Engineer: The target is the lambda phage DNA excisionase Xis, from Shewanella.

Target sequence: MFQQEIEAMQGKVVQQFFSPAQLAKALGIGTTKLYQLFKLEDFPKPTTNPHFKNKYNFQEVKAWIYENEQ

Starting nanobody, numbered sequentially rather than by an antibody scheme: EVQLLESGGGLVQPGGSLRLSCAASGRDYNFPIMAWFRQAPGKERELVSEILDGGATNYADSVKGRFTISRDNSKNTLYLQMNSLKPEDTAVYYCNAIVLLGNRFYKYWGQGTLVTVSS

Computed backbone of the complex, before any changes:
């Protein structure tokens, strides 16, 4: 059972791994701005899982967003 | 600066319904994530529900099927429709909004609105 399915059973966000386009759409952030965020040293790196090549773990992105507190 | 103002709390009987609102004021901001949290007496603040700018939602297990989060981006207003209310839903409900400014995300909180579910 893929991790996304396990977390859906726990009431979490169904989709866990997002392409850059999916992230932009989900957060309402333009792709240009999103790619600027990707260049930050502390921004989460894409997963190395070959099943989700070139995708970002949304929980890691969300945690990073919450850590960017003023 | 963003200011968040909750409304719609009150006293309601078990099985009743309430609709909470949270109006965001200030400049026109992008809100990637908006959420409702609640805090019951003697307990830690917990996530009730969140909604992304793109429309995806998430709910705590304890409210799933009873509460519905929504947002109206044209009015910068967040809503929580609470149905089938139970005494254990009694808490102060807080609006939370995440704003993207430049390359930084900022968290803002409302002052809270009290919901009491009691006969």
């Amino acid at each position: 059972m893929f991790q996304q399915e396990i977390e859906a059973m726990q009431g979490k966000v169904v989709q866990q791994f997002f392409s850059p386009a999916q992230l932009a759409k989900a957060l309402g952030i333009g792709t240009t701005k999103l790619y600027q965020l990707f260049k930050l040293e502390d921004f989460p790196k894409p997963t190395t899982n070959p099943h989700f090549k070139n995708k970002y773990n949304f929980q890691e992105v969300k945690a990073w967003i919450y850590e960017n507190e003023q | 600066e963003v200011q968040l103002l909750e409304s719609g709390g009150g006293l309601v009987q078990p099985g009743g319904s309430l609709r909470l609102s949270c109006a965001a004021s200030g400049r026109d901001y992008n809100f990637p994530i908006m959420a409702w949290f609640r805090q019951a007496p003697g307990k830690e603040r917990e996530l009730v529900s969140e909604i992304l700018d793109g429309g995806a939602t998430n709910y705590a297990d304890s409210v799933k099927g009873r509460f519905t989060i929504s947002r109206d981006n044209s009015k910068n207003t967040l809503y929580l429709q609470m149905n089938s209310l139970k005494p254990e839903d009694t808490a102060v409900y807080y609006c939370n909004a995440i704003v993207l400014l430049g390359n930084r995300f900022y968290k803002y909180w409302g002052q809270g609105t009290l919901v009491t579910v009691s006969s």

Analyst: Every structure and binding outcome here is a computational prediction, not a measurement.

Engineer: Binder K107, in CDR3, rests against target Y66 and forms a salt bridge with E69. Is K107->H likely to make the binder stickier?

Analyst: No, likely unchanged, so the baseline stays. Histidine still touches target Y66 and E69, and adds packing and a hydrogen bond to the backbone of I65. The salt bridge disappears, which suggests it is dispensable or the new contacts compensate.

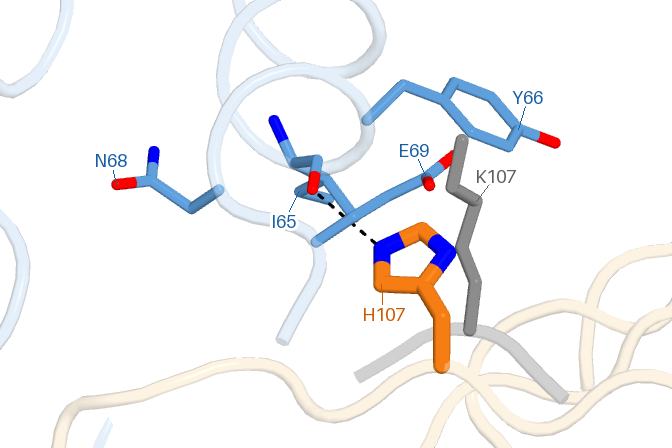
K107->H beside target I65, Y66, N68 and E69, with the old side chain gray, the new one orange and target residues blue. In every panel, a dashed line is a polar contact in that particular model; some don't hold up in repeat predictions, and the text doesn't count them.

Engineer: Binder F105 lies against target L37, W64 and I65, and binder Y106 against Q70, while N58 in CDR2 has no stable contact. Would N58->G, F105->L and Y106->W be expected to raise or lower binding?

Analyst: Lower it sharply, most likely. No reliable binding arrangement emerges. Leucine may cover that hydrophobic patch less well than phenylalanine, but three simultaneous swaps leave the cause open.

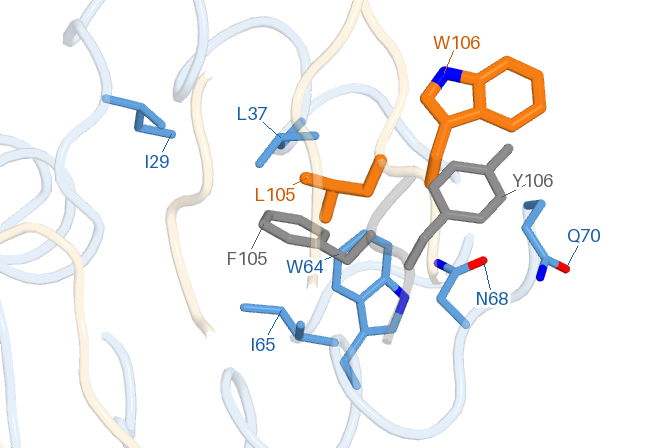
F105->L and Y106->W with target I29, L37, W64, I65, N68 and Q70.

Engineer: Binder N30, in CDR1, hydrogen-bonds to the backbone of target G28. The binder's G102 backbone and N103 both bond to target K33, and N103 touches L37. Would N30->Y, G102->Y and N103->G hurt?

Analyst: Yes, they're predicted to hurt badly, leaving the binder's placement uncertain. Moving a glycine and adding a bulky ring could reshape the CDR3 turn, though no swap is isolated.

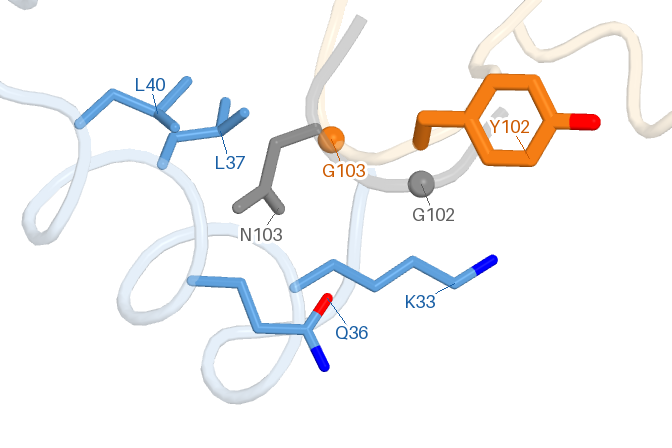
N103->G and G102->Y with target K33, Q36, L37 and L40.

Engineer: If the binder carried only N103->L, replacing that asparagine against target K33 and L37, would predicted binding get stronger?

Analyst: Yes, it's predicted to get stronger, and this becomes the baseline. Leucine gives up the hydrogen bond and settles against target Q36 and L37. Covering this partly hydrophobic helix face is probably worth more than a polar bond that water can replace.

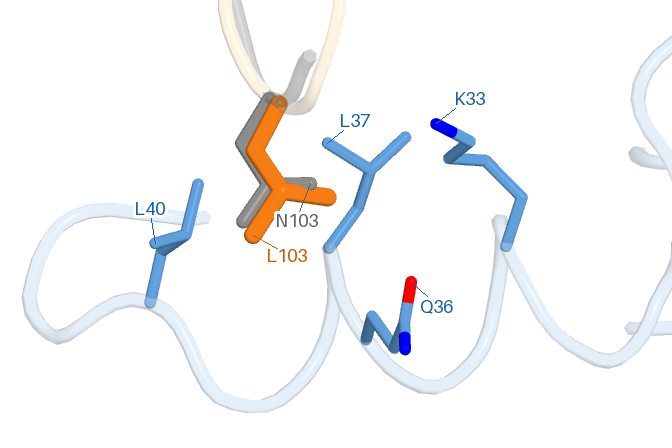
N103->L with target K33, Q36, L37 and L40.

Engineer: Binder I33 touches target L27 and K62. Binder F105 covers L37, W64 and I65, and now has a backbone bond with Q70. Are I33->V and F105->R likely to make it stickier?

Analyst: No, likely less sticky. Valine touches target Y66 instead. Arginine makes salt bridges with target D42, E67 and E69 and stays on W64 and I65, but leaves L37. Charge pairs may not repay lost hydrophobic coverage, although the smaller valine could also contribute.

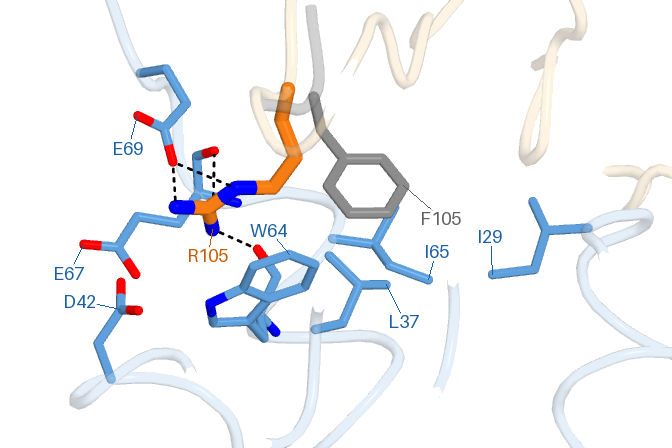
F105->R with target I29, L37, D42, W64, I65, E67 and E69.

Engineer: Binder T57, in CDR2, makes no lasting contact, while F105 sits on target L37, W64 and I65. Would T57->I with F105->G be expected to raise or lower binding?

Analyst: Lower it greatly, most likely, with no dependable model of the complex. Glycine removes the whole ring from that patch and loosens the loop, making it the likelier culprit.

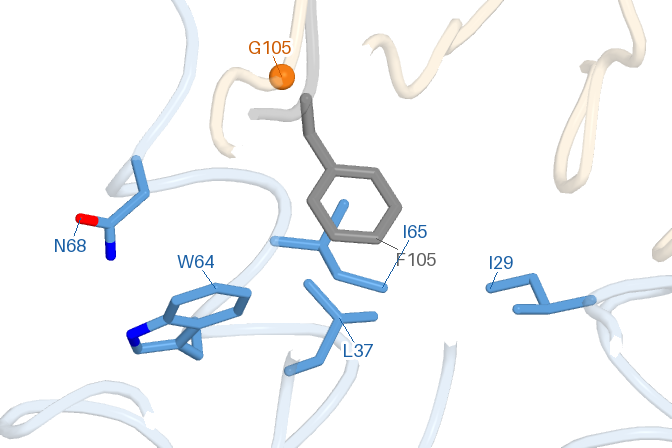
F105->G, laid onto the earlier design's pose, with target I29, L37, W64, I65 and N68.

Engineer: Binder A56, in CDR2, has no regular partner, and N96, at the base of CDR3, only grazes target Y66. Would A56->W and N96->G hurt?

Analyst: Yes, they're predicted to hurt severely, and the binder finds no convincing position. The old contacts don't explain that. Tryptophan might be too large, or glycine might destabilize the loop's base.

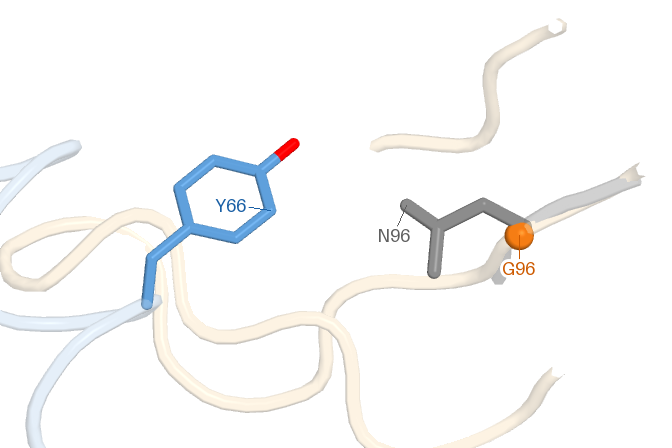
N96->G, laid onto the earlier design's pose, with target Y66.

Engineer: Binder L52 contacts target A26 and F58, L100 contacts I29 and K33, and L103 contacts Q36 and L37. With L52->I, L100->F and L103->I, would modelled binding get stronger?

Analyst: No, it's expected to weaken drastically, with no trustworthy placement. All three positions stay hydrophobic, so shape probably matters somewhere among them: isoleucine branches nearer the backbone, and phenylalanine needs more room.

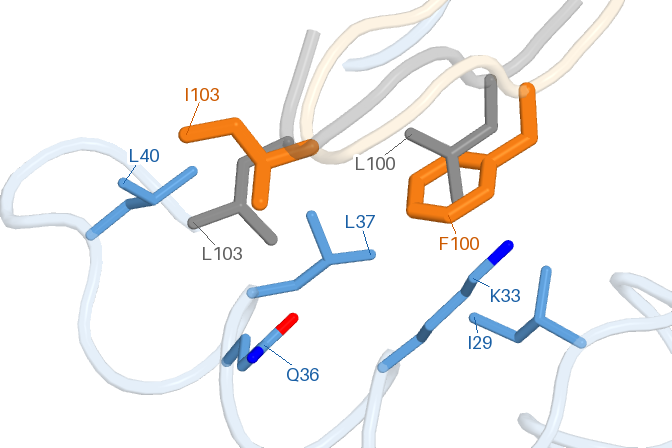
L100->F and L103->I with target I29, K33, Q36, L37 and L40.

Engineer: Binder I98 leans on target Y66, L103 on Q36 and L37, and binder A56 has no stable contact. Are A56->F, I98->G and L103->D likely to make it stickier?

Analyst: No, likely far less sticky, and the complex can't be modelled with confidence. Glycine strips away a hydrophobic side chain, while aspartate would put charge beside target L37. Either could be costly, as could the ring at binder position 56.

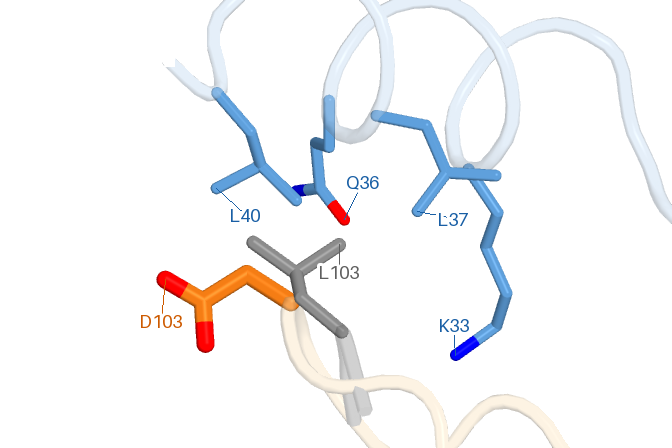
L103->D with target K33, Q36, L37 and L40.

Engineer: Binder P32, in CDR1, touches target L27, and binder Y106 touches Q70. Would P32->S and Y106->V be predicted to raise or lower binding?

Analyst: Raise it substantially, most likely, and both enter the baseline. Serine keeps the contact with target L27 and hydrogen-bonds to its backbone, which proline cannot do. Valine has no consistent contact. Elsewhere, binder N96 and framework residue F37 engage target Y66, and binder I98 reaches I65. The binder may seat better against that helix, but the credit belongs to the pair.

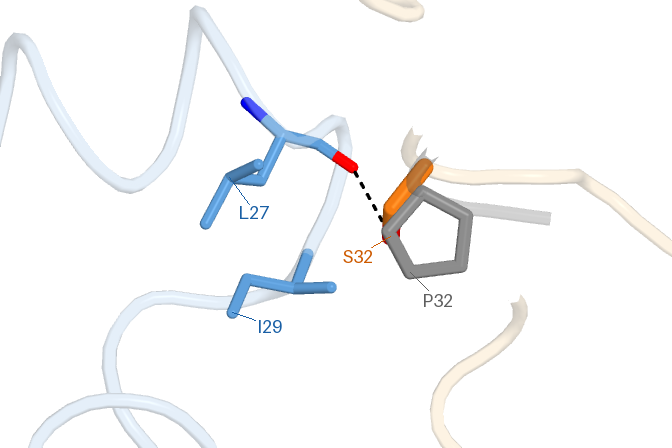
P32->S with target L27 and I29.

Engineer: Binder I98 now rests on target I65 and Y66. Would I98->T hurt?

Analyst: Yes, it's predicted to hurt. Threonine only brushes target I65, and the hydrogen bond to Y66 now comes from binder E50 instead of N96. A smaller, more polar side chain probably underfills this hydrophobic spot.

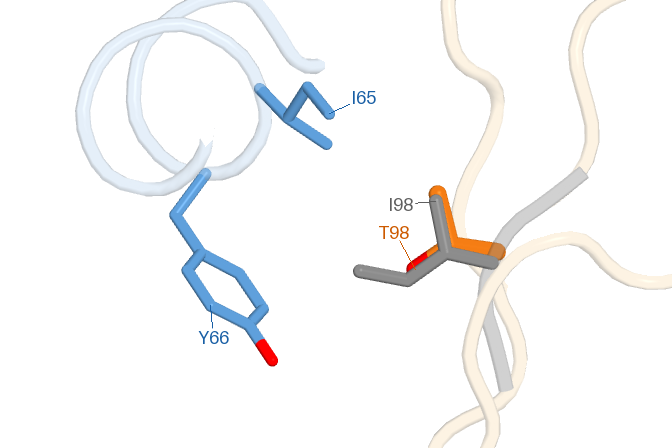
I98->T with target I65 and Y66.

Engineer: Binder D53, in CDR2, touches target G28 and shares a backbone hydrogen bond with A26. With D53->P, would predicted binding get stronger?

Analyst: No, it's expected to weaken instead. Proline touches target L27 and G28, but the backbone bonds from binder positions 53 and 54 to A26 both vanish. Proline lacks an amide hydrogen and restricts the turn, which probably spoils that pairing.

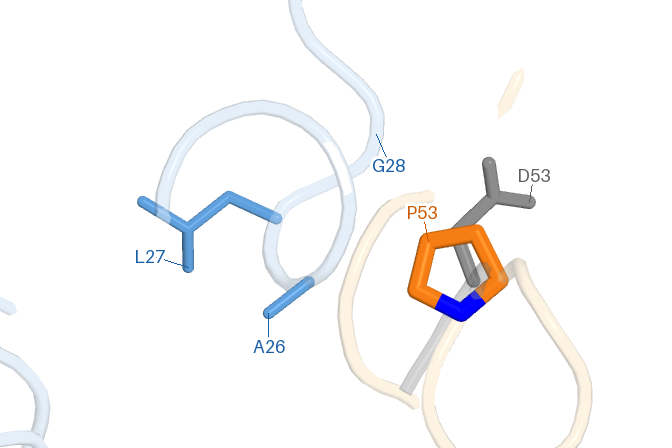
D53->P with target A26, L27 and G28.

Engineer: Binder N30 bonds to the backbone of target G28, D53 meets A26 and G28, and binder A56 still lacks a partner. Are N30->I, D53->Y and A56->I likely to make it stickier?

Analyst: Yes, likely stickier, and all three join the baseline. Binder I30 trades the hydrogen bond for packing against target G28, Y53 preserves the backbone bond to A26, and I56 reaches target F18 and F58. That added hydrophobic patch is a plausible reason, though unproven alone. Binder I33 also moves from target L27 to I65 and Y66.

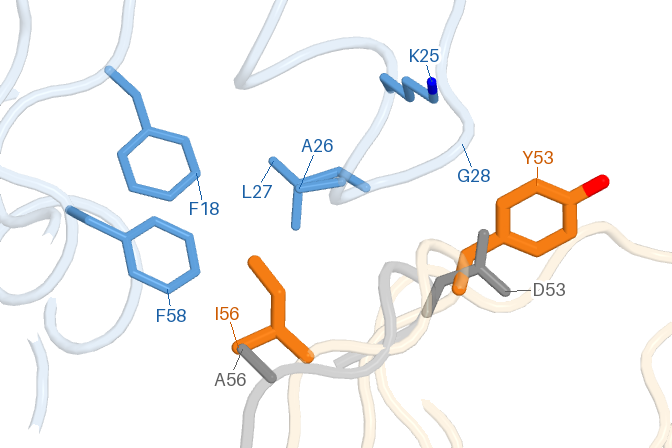
D53->Y and A56->I with target F18, K25, A26, L27, G28 and F58.

Engineer: In CDR1, binder I30 touches target G28, S32 bonds to L27, and I33 meets I65 and Y66. Would I30->L, S32->G and I33->L be expected to raise or lower binding?

Analyst: Lower it a great deal, most likely. Binder L30 loses its hold, G32 only skims target A26 and L27, and L33 hardly reaches I65 and Y66. Losing the serine hydroxyl and changing two side-chain shapes seems to loosen the whole loop's grip.

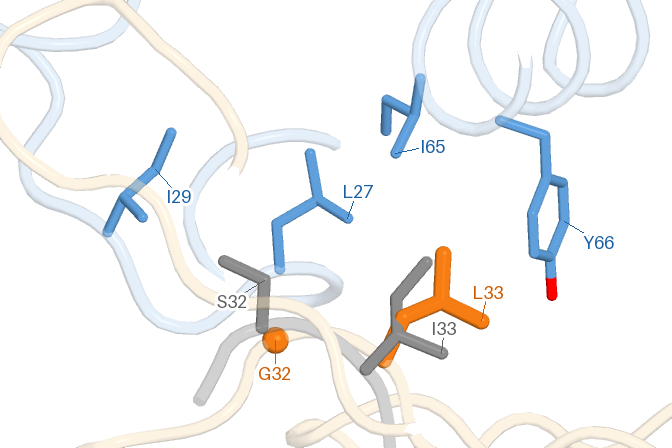
I33->L and S32->G with target L27, I29, I65 and Y66.

Engineer: Binder K107 now lies along target Y66 and hydrogen-bonds to its backbone. Would K107->Y hurt?

Analyst: Yes, it's predicted to hurt. Tyrosine bonds to the backbone of target I65 and touches N68 and E69, but abandons Y66, and the binder's F105 and V106 each lose a contact. The earlier histidine kept Y66 without a penalty, so that contact may matter more than charge.

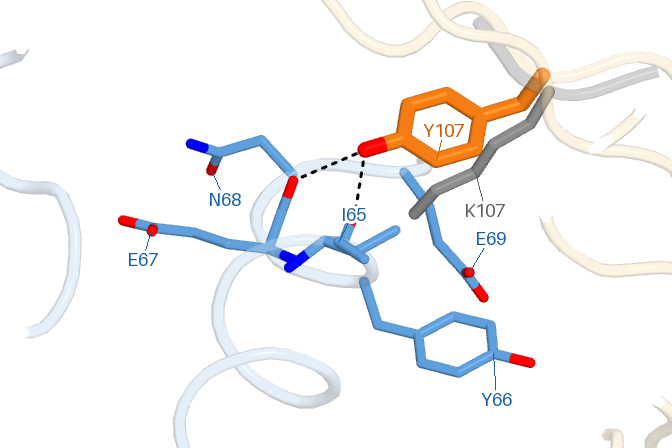
K107->Y with target I65, Y66, E67, N68 and E69.

Engineer: Binder Y53 meets target A26 and G28, while binder G102 now barely reaches K33. With Y53->F and G102->P, would computed binding get stronger?

Analyst: No, it's expected to weaken markedly. Phenylalanine keeps the old contacts and adds target L27, and proline presses on K33. However, binder L100 loses target K33, and L103 loses L37. Proline distorting the CDR3 turn seems likelier than a missing hydroxyl, but the two aren't separated.

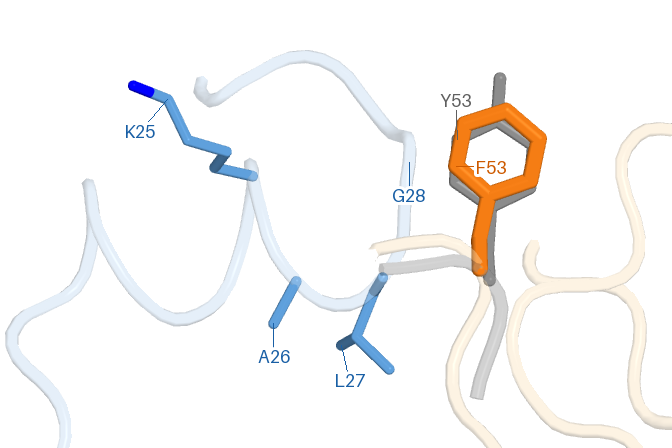
Y53->F with target K25, A26, L27 and G28.

Engineer: Binder E50 forms a salt bridge with target K62 and a hydrogen bond with Y66. Binder R104 engages the E69 backbone and Q70, and K107 holds Y66. Are E50->Y, R104->K and K107->V likely to make it stickier?

Analyst: No, likely much less sticky. Binder Y50 touches target F58 and K62, K104 keeps only Q70, and V107 touches only E69. The binder shifts, and its I33 leaves target I65 and Y66. Losing polar anchors at all three positions probably lets it slide.

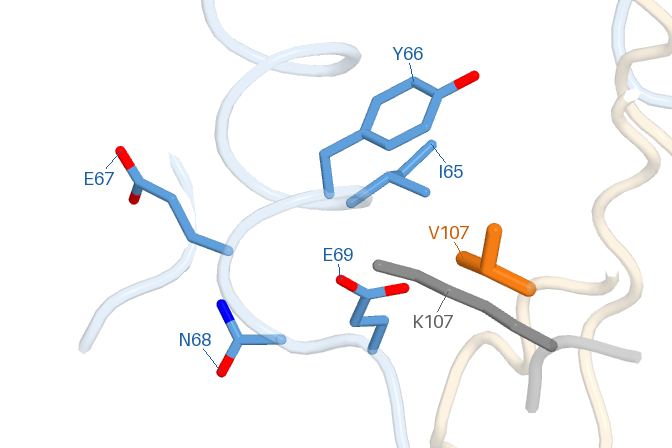
K107->V with target I65, Y66, E67, N68 and E69.

Engineer: Binder G54 has a backbone bond with target A26, L100 touches I29, K33 and L37, and F105 covers L37, W64 and I65 and bonds to N68. Would G54->A, L100->R and F105->W be predicted to raise or lower binding?

Analyst: Lower it steeply, most likely. Alanine keeps its bond, but arginine retains only target L37, while tryptophan and binder L103 both lose that residue. The larger side chains may disrupt the hydrophobic cluster, and arginine brings positive charge near target K33.

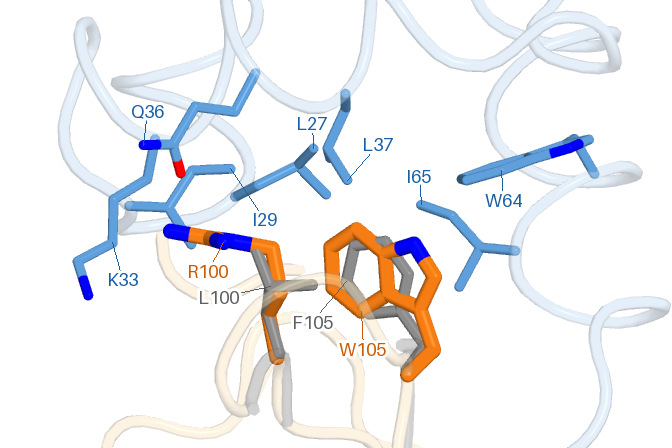
F105->W and L100->R with target L27, I29, K33, Q36, L37, W64 and I65.

Engineer: Which candidate comes out best overall?

Analyst: The one carrying N30->I, P32->S, D53->Y, A56->I, N103->L and Y106->V. It has a confidently modelled interface and is predicted to bind far better than the start.

Its sequence is: EVQLLESGGGLVQPGGSLRLSCAASGRDYIFSIMAWFRQAPGKERELVSEILYGGITNYADSVKGRFTISRDNSKNTLYLQMNSLKPEDTAVYYCNAIVLLGLRFVKYWGQGTLVTVSS

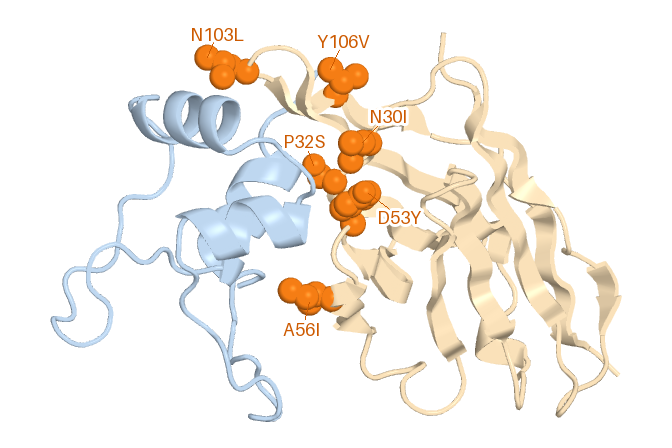
The whole final complex, with the target pale blue, the binder pale orange and side chains that differ from the start as orange spheres.

Engineer: What does this target want from a binder?

Analyst: The predictions favor closely fitted hydrophobic side chains on three patches. Binder L100, L103 and F105 surround target L37, with F105 extending to W64 and I65. Binder I33 and I98 cover target I65 and Y66, with framework F37 also on Y66. Binder L52 and I56 meet target F58, and I56 adds F18.

They also favor a few polar anchors: binder S32 to the backbone of target L27, the backbone of binder positions 53 and 54 to target A26, binder E50 to target K62 and Y66, and binder K107 to target Y66.

Single swaps support leucine over asparagine at binder position 103, and argue against threonine at 98, proline at 53 and tyrosine at 107. Less certainly, since these come from combined swaps, the predictions favor keeping G102 and F105, avoiding large rings at 56, and keeping charge out of the cluster around target L37.